The surface that this binder covered ran across helices and neighboring strands of its target, a bacterial ABM domain-containing protein, and mixed charged side chains with exposed aromatic rings. The binder was an 84-residue minibinder that met this surface with its second and third helices.

Here is the target: MSIGRVTVLEFQSPEDVDAAEAYYEKIRDQAFPTLELVLNIRTGPTSLMSIATYPSYDAAARNLPARQVFQKEVRARVTDTFYHEGDITYFFQNAVPVVEKERQP

And here is the starting binder: QLEELVDAFLEKIEEIMKQNDNLTGREAVAADNSQDSMENLRERVRNGDIDDARARRKLARNFRLFMEIFGGDGEELFYLFLFV

Computed backbone of the complex, before any changes:
């Protein structure tokens, strides 16, 4: 069963959110090889909610050393953290993005 | 006082990670989350960047999440936190 990891971060500034996301994008493929999907949601000017999915808790656990490196690298930018995990019991993604198409049949 | 409670929680997390080389993936993820959250809280408490009431709520919330996964292993800390 795939799992989701919810990460809520508060940052010192909007620029710190940008920097943290840029760093994540730079290292993502090398650091987190078991990642299936990640969604970042700016819930405020200095607030970020990230939802990352993995095929299992064991798959997520294999990336923990790299996650610790990421956490240490961004720690000075972050003022608050909250983490939560659970089984993904429902998932749907539209095959054709609505925004990219003028009309659908 | 508050810093001492955060330190005690961190010591228990480290003990669990060290003592249980056979942690399940879920336990490993939970321990890592607790460690990072409490290290962040400890820094904020040390620097005076968080008021006492908010810090105590974060400590209690994180301990509750920890106990959902590690119940018996965290039981010795449970009684300490009841009096905070």
């Amino acid at each position: 069963m795939s799992i989701g990891r919810v990460t809520v971060l508060e940052f010192q500034s909007p620029e710190d959110v940008d920097a943290a996301e840029a760093y994540y994008e730079k290292i993502r493929d090398q650091a987190f090889p078991t990642l299936e999907l990640v969604l970042n949601i700016r819930t405020g000017p200095t607030s970020l909610m990230s939802i990352a999915t993995y095929p299992s808790y064991d798959a997520a656990a294999r990336n923990l050393p790299a996650r610790q490196v990421f956490q240490k690298e961004v720690r000075a930018r972050v003022t608050d953290t909250f983490y939560h995990e659970g089984d993904i019991t429902y998932f749907f993604q539209n095959a054709v993005p609505v925004v990219e198409k003028e009309r659908q049949p | 006082q508050l810093e001492e409670l955060v330190d005690a929680f961190l010591e228990k997390i480290e003990e669990i990670m060290k003592q249980n080389d056979n942690l399940t993936g879920r336990e490993a993820v939970a321990a890592d989350n607790s460690q990072d959250s409490m290290e962040n809280l400890r820094e904020r408490v040390r620097n005076g960047d968080i008021d006492d009431a908010r810090a105590r709520r974060k400590l209690a919330r994180n301990f509750r999440l920890f106990m959902e996964i590690f119940g018996g292993d965290g039981e010795e800390l449970f009684y300490l936190f009841l009096f905070v």

Every structure and binding outcome I'll describe came from computer prediction, and none was measured. Each trial was made from the best design so far, which I'll call the working design, and compared with it.

## Trial 1: Positions 25, 26 and 36

Our calculations indicated that Gly25Lys + Arg26Ala + Asp36Tyr strongly disfavored complex formation. All three sat on the binder's second helix. Gly25 had made a backbone hydrogen bond to the target's Asp58, and Arg26 had rested against its Tyr57. Asp36 had lain against the target's Gln71 and Tyr83, hydrogen-bonding to the latter and forming a salt bridge with Arg75. The variant had no reliable placement, and no single edit could be blamed.

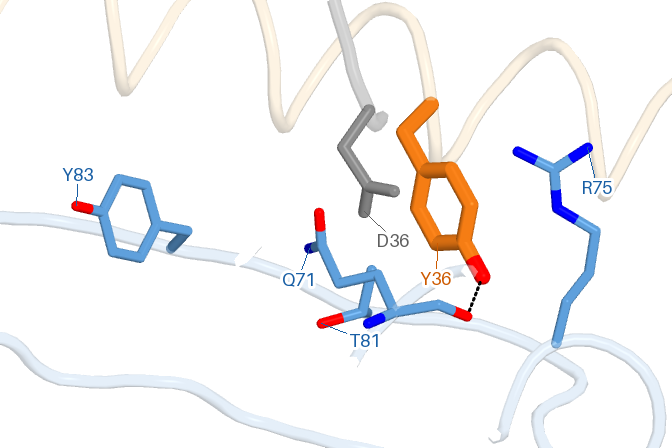
Asp36Tyr is shown near the target's Gln71, Arg75, Thr81 and Tyr83, with the old side chain gray, the new one orange and target residues blue. Dashes in these pictures mark polar contacts in a single prediction; the description keeps to bonds found in a majority of the models.

## Trial 2: Position 25

I'd call Gly25Val a loser for predicted binding, by a wide margin. This edit alone left the binder without a dependable pose. Glycine has no side chain and had brought the backbone close to the target's Asp58, so a branched valine may have crowded that approach.

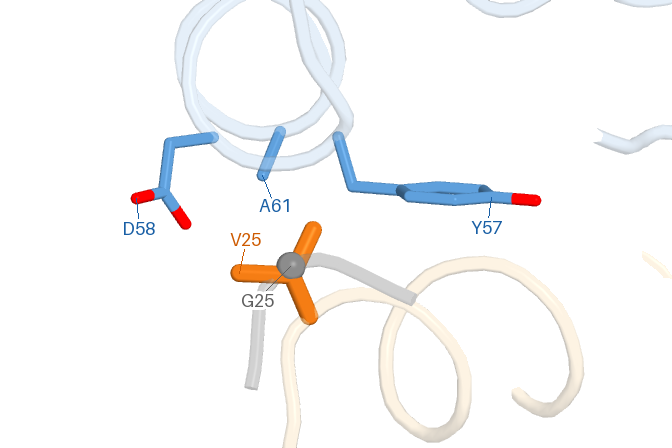
Gly25Val is shown with the target's Tyr57, Asp58 and Ala61.

## Trial 3: Positions 25 and 68

Gly25Ala + Glu68Arg strengthened predicted binding, and this became the working design. Ala25 nestled against the target's Tyr57 and Asp58 in place of glycine's hydrogen bond. Position 68, on the binder's third helix, made no lasting target contact before or after.

Elsewhere, the binder's Val29 reached the target's Ala61, and its Asp32 gained a hydrogen bond to Gln71. The binder's Asn33 lost its bond to the target's Arg5, and its Arg44 lost a salt bridge to Asp80. A methyl group plausibly fitted where valine could not, and alanine favors helices, but the two edits shared the credit.

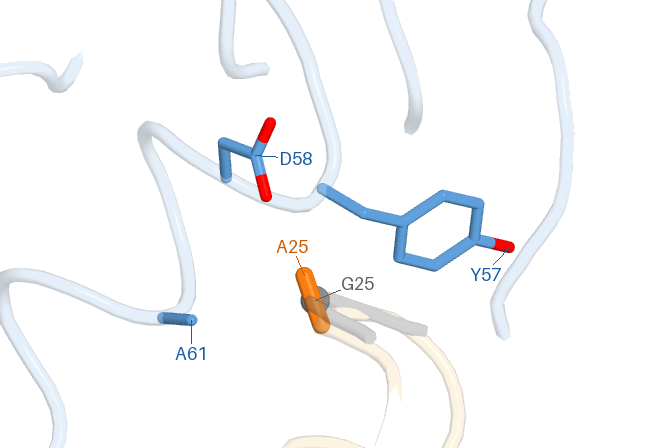
Gly25Ala is shown with the target's Tyr57, Asp58 and Ala61.

## Trial 4: Positions 26 and 40

If tested, Arg26Met + Asn40Pro would be expected to finish far behind the working design. The binder's Arg26 had leaned on the target's Tyr57, while its Asn40 had hydrogen-bonded to the backbone of Val78 and Asp80. No trustworthy complex emerged. Proline cannot donate hydrogen bonds and tends to disrupt helices, which made it a suspect, though methionine may have contributed.

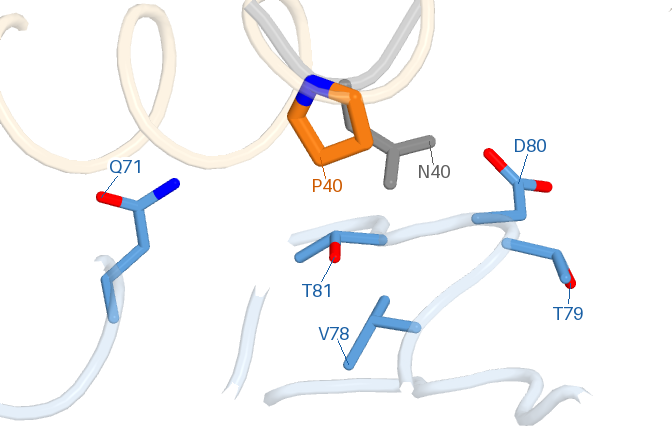
Asn40Pro is shown with the target's Gln71, Val78, Thr79, Asp80 and Thr81.

## Trial 5: Position 33

For Asn33Ser, the direction of predicted binding was downward. Asparagine, on the binder's second helix, had hydrogen-bonded to the target's Arg67 and Glu85 and touched Tyr83. Serine kept the last two partners but traded Arg67 for Arg5. The binder's Val29 picked up contacts with the target's Arg5, Tyr57 and Ala60, apparently without compensating. I inferred that reaching Arg67 mattered.

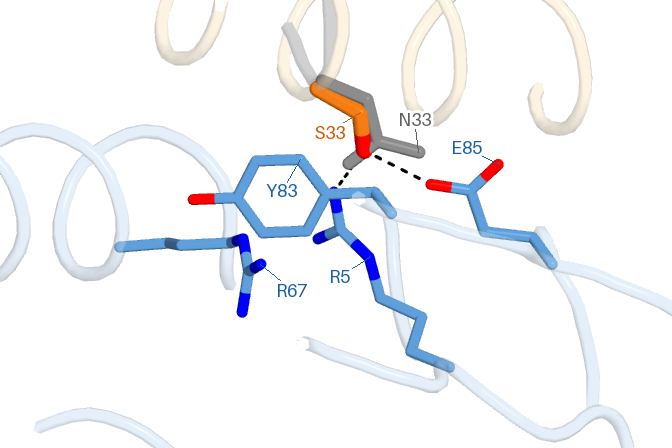
Asn33Ser is shown with the target's Arg5, Arg67, Tyr83 and Glu85.

## Trial 6: Positions 26, 36 and 44

In the modelled complex, Arg26Ala + Asp36Glu + Arg44Tyr greatly reduced affinity, leaving no credible pose. The edits replaced the binder's partners for the target's Tyr57, Arg75 and Thr79, respectively. Glutamate kept the charge at position 36, but its extra length may have spoiled aspartate's hydrogen bonds, which by then involved both Thr81 and Tyr83 of the target. Either arginine replacement could also have been responsible.

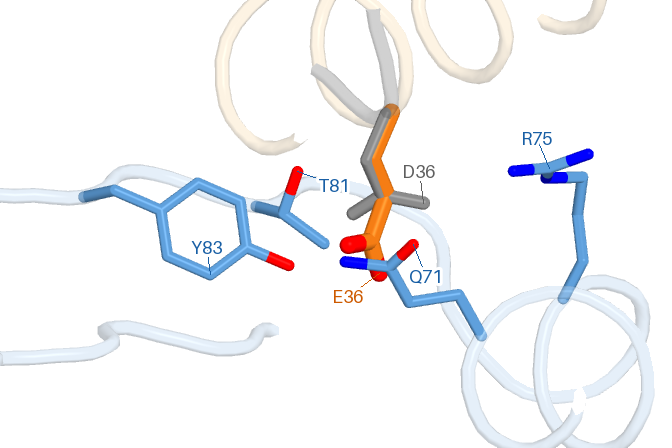
Asp36Glu is laid onto the earlier design's pose, with the target's Gln71, Arg75, Thr81 and Tyr83.

## Trial 7: Positions 25, 36 and 44

Our calculations indicated that Ala25Arg + Asp36Asn + Arg44Lys heavily disfavored the complex, which could no longer be placed with confidence. Arginine brought bulk where the binder's alanine had fitted against the target's Tyr57 and Asp58. Asparagine removed the charge facing the target's Arg75, and lysine replaced the arginine that had bonded to its Thr79 backbone. Their effects could not be separated.

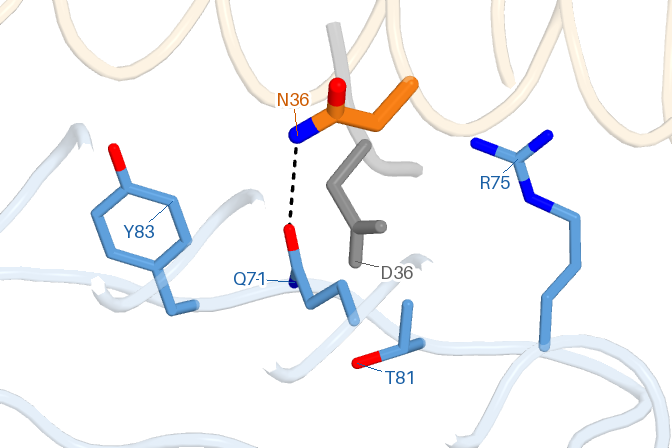
Asp36Asn is shown with the target's Gln71, Arg75, Thr81 and Tyr83.

## Trial 8: Position 40

I'd call Asn40Trp a heavy loser for predicted binding. The binder's asparagine had bonded to the backbone of the target's Val78 and Asp80, where a loop runs into a strand. With tryptophan, no convincing pose remained, probably because its large ring lacked room so near the target's backbone.

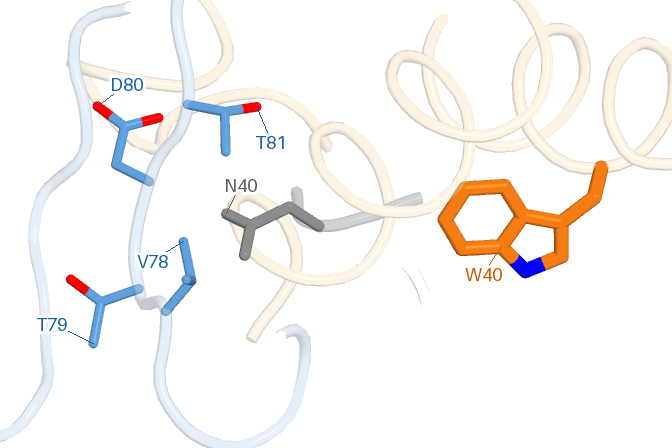
Asn40Trp is laid onto the earlier design's pose, with the target's Val78, Thr79, Asp80 and Thr81.

## Trial 9: Positions 32 and 36

Asp32Gln + Asp36Trp weakened predicted binding. The binder's Asp32 had formed a salt bridge with the target's Arg67 and hydrogen bonds with Gln68 and Gln71. Glutamine instead hydrogen-bonded to Arg67 and the Leu64 backbone. The binder's Trp36 spread across the target's Leu9, Gln71, Val74, Thr81 and Tyr83, but gave up aspartate's hydrogen bonds and its salt bridge to Arg75. So a large ring could be accommodated, yet the added packing seemed not to repay the lost charge pairs.

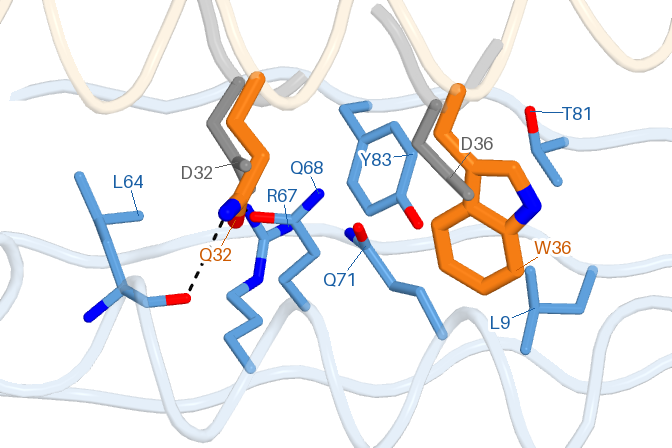
Asp32Gln + Asp36Trp is shown with the target's Leu9, Leu64, Arg67, Gln68, Gln71, Thr81 and Tyr83.

## Trial 10: Position 65

If tested, Leu65Ser would be expected to come out far ahead of the working design, and it was carried forward. On the binder's third helix, both leucine and serine touched the target's Phe82. Farther away, the binder's Arg26 gained a hydrogen bond to the target's Tyr57. A smaller side chain may have let the binder settle better, but the contacts did not explain so large a gain.

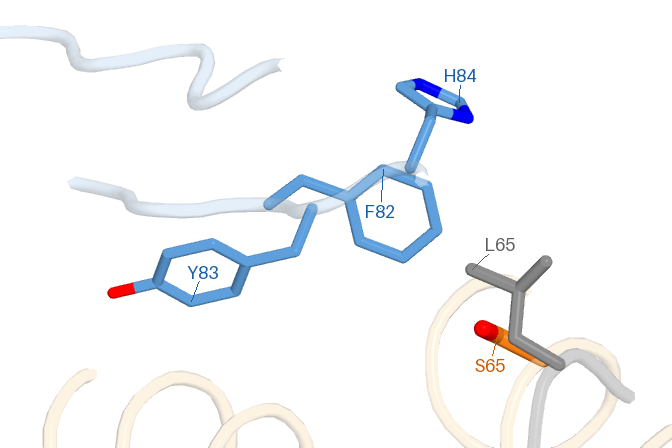
Leu65Ser is shown with the target's Phe82, Tyr83 and His84.

## Trial 11: Position 36

For Asp36Phe, predicted binding went sharply downward, and no reliable pose was found. This time position 36 changed alone. Phenylalanine could supply neither the salt bridge to the target's Arg75 nor the hydrogen bonds to its Thr81 and Tyr83, suggesting that this polar network helped anchor the binder.

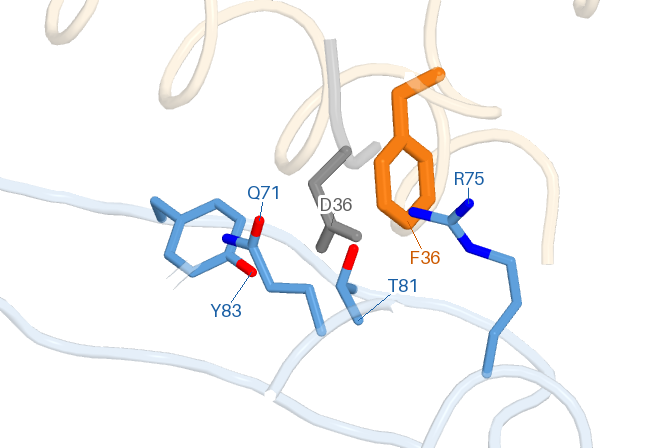
Asp36Phe is laid onto the earlier design's pose, with the target's Gln71, Arg75, Thr81 and Tyr83.

## Trial 12: Position 51

In the modelled complex, Asp51Thr was about neutral for affinity, and it was not kept. Neither residue in this binder loop held a steady contact with the target. The binder's Ser37 lost a hydrogen bond to the target's Thr81, at little apparent cost.

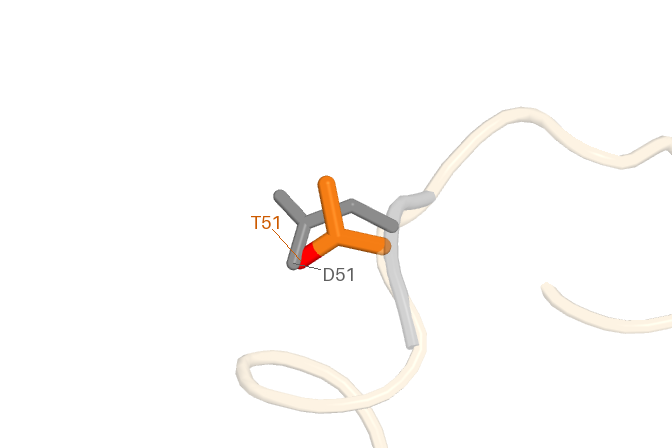
Asp51Thr is shown with no target residue near enough to draw.

## Trial 13: Positions 33, 40 and 43

Our calculations indicated that Asn33Asp + Asn40Val + Glu43Asp favored complex formation, and all three edits entered the working design. The binder's Asp33 formed salt bridges with the target's Arg5 and Arg67 and stayed against Tyr83, although it now sat near the like-charged Glu85. The binder's Val40 exchanged asparagine's hydrogen bonds for packing against the target's Arg75, Val78, Thr79 and Asp80. Position 43 only grazed the target's Arg75 either way. Better charge pairing and a compact fit were both plausible causes, but neither was isolated.

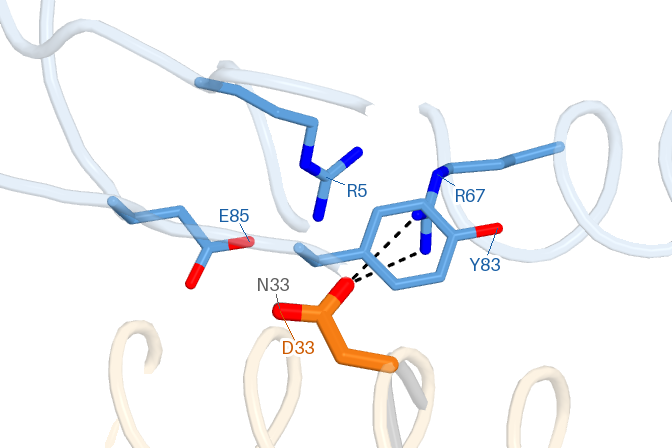
Asn33Asp is shown with the target's Arg5, Arg67, Tyr83 and Glu85.

## Trial 14: Position 58

I'd call Lys58Glu a loser for predicted binding, and by a long way. The lysine, on the binder's third helix, had lain against the target's Asp80 and formed a salt bridge with it. Reversing the charge presumably turned attraction into repulsion, and the pose became uncertain.

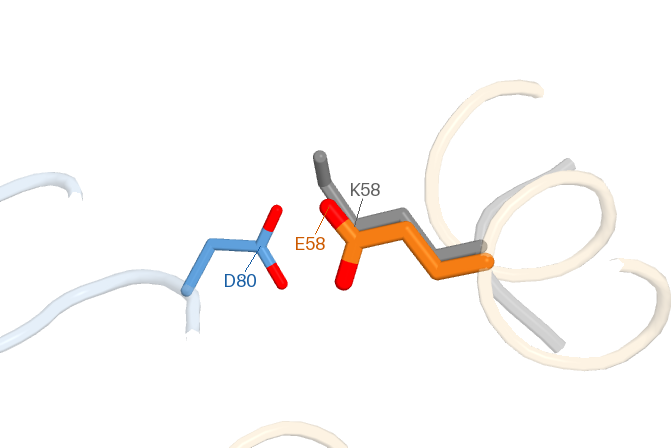
Lys58Glu is laid onto the earlier design's pose, with the target's Asp80.

## Trial 15: Position 36

Asp36Phe, made on the updated working design, greatly weakened predicted binding. Again there was no dependable pose. The recent edits evidently could not make up for losing the binder's bonds to the target's Arg75, Thr81 and Tyr83.

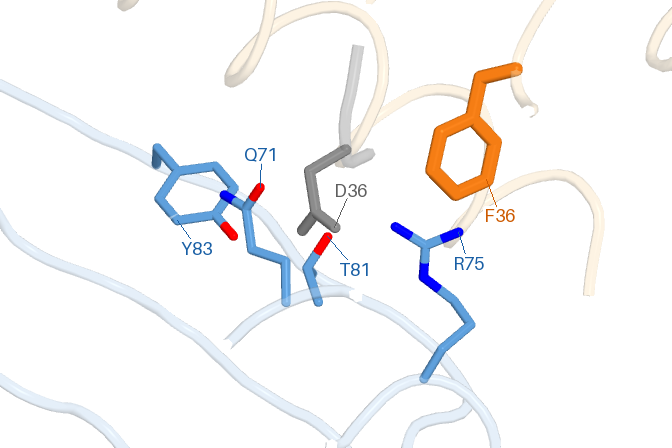
Asp36Phe is laid onto the earlier design's pose, with the target's Gln71, Arg75, Thr81 and Tyr83.

## Trial 16: Position 58

If tested, Lys58Ser would be expected to trail the working design by far. Serine still reached the target's Asp80, but with a hydrogen bond in place of the salt bridge. The binder's Asp32 and Arg61 also lost hydrogen bonds, to the target's Gln71 and Thr81 backbone respectively. Taken with the glutamate result, this suggested that avoiding repulsion was not enough, and that a long, positive side chain mattered here.

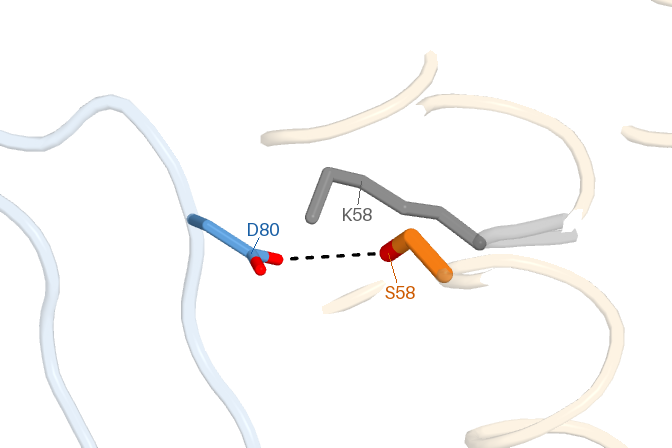
Lys58Ser is shown with the target's Asp80.

## Trial 17: Positions 33 and 61

For Asp33Gln + Arg61Asn, the predicted direction was steeply downward. The binder's Gln33 hydrogen-bonded to the target's Arg5 and Glu85 but, like serine earlier, missed Arg67. The binder's Arg61 had formed a salt bridge with the target's Asp80, bonded to the Thr81 backbone and rested on Phe82, whereas asparagine held none of these. The binder's Asp36 and Ser37 also lost their bonds to the target's Thr81. Either edit could have driven the decline.

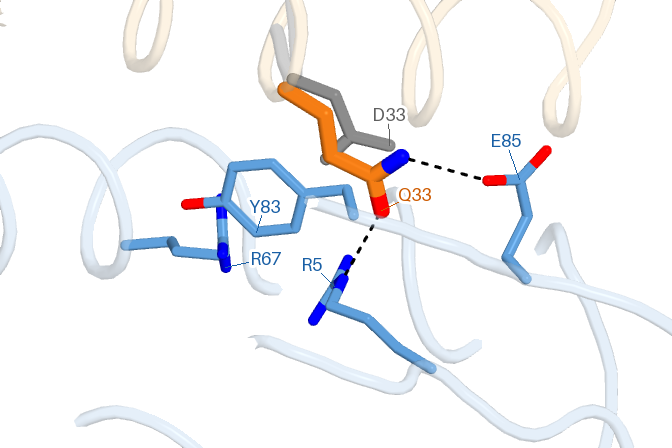
Asp33Gln is shown with the target's Arg5, Arg67, Tyr83 and Glu85.

## Trial 18: Positions 29 and 36

In the modelled complex, Val29Leu + Asp36Phe greatly reduced affinity. The binder's Val29 had fitted against the target's Ala60, Ala61 and Glu85, and its Asp36 had paired with Arg75. The binder shifted, and neither new residue kept a stable contact. Its Arg26, Ser37 and Val40 lost contacts too. Since phenylalanine alone had already fared so poorly, leucine's own effect remained unknown.

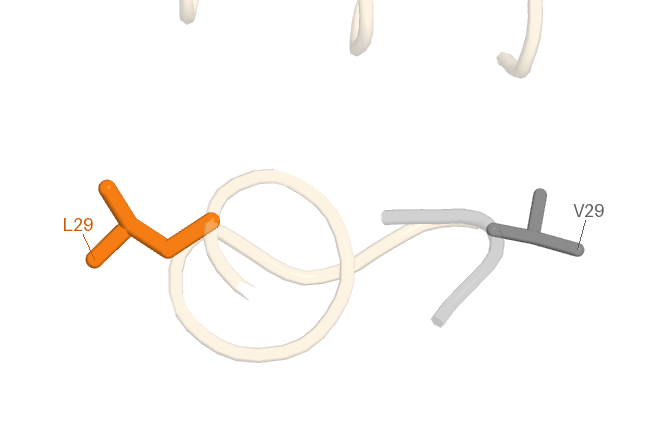
Val29Leu is shown with the old binder laid onto the new pose and no target residue near enough to draw.

## What the predictions favored

The best design overall was the one from trial 13, carrying Gly25Ala + Asn33Asp + Asn40Val + Glu43Asp + Leu65Ser + Glu68Arg. It was predicted to bind far better than the starting binder, with a confidently modelled interface.

Here is its sequence: QLEELVDAFLEKIEEIMKQNDNLTAREAVAADDSQDSMEVLRDRVRNGDIDDARARRKLARNFRSFMRIFGGDGEELFYLFLFV

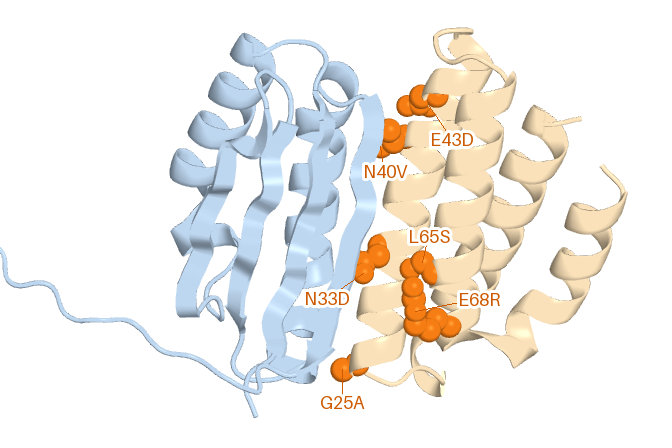
The final complex is shown with the target pale blue, the binder pale orange and the side chains that differ from the start as orange spheres.

The predictions favored matching this target's charges. On the binder's second helix, that meant aspartates at 32 and 33 facing the target's Arg67, with 33 also reaching Arg5, and an aspartate at 36 linking Arg75, Thr81 and Tyr83. On the third helix, it meant positive side chains at 58 and 61 facing the target's Asp80. Single edits supported 36 and 58 most directly, while the evidence for 32 and 61 came from combinations.

Around those charges, the predictions favored compact side chains on the binder: alanine at 25 beside the target's Tyr57 and Asp58, valine at 40 by the Val78 loop, and serine at 65 against Phe82. The binder's Arg26 and Val29 were retained against the target's Tyr57 and Ala61, though neither was varied alone. The choices to avoid, by these predictions, were valine or anything bulkier at 25, tryptophan and probably proline at 40, serine at 33, an aromatic ring at 36, and giving up the positive charge at 58.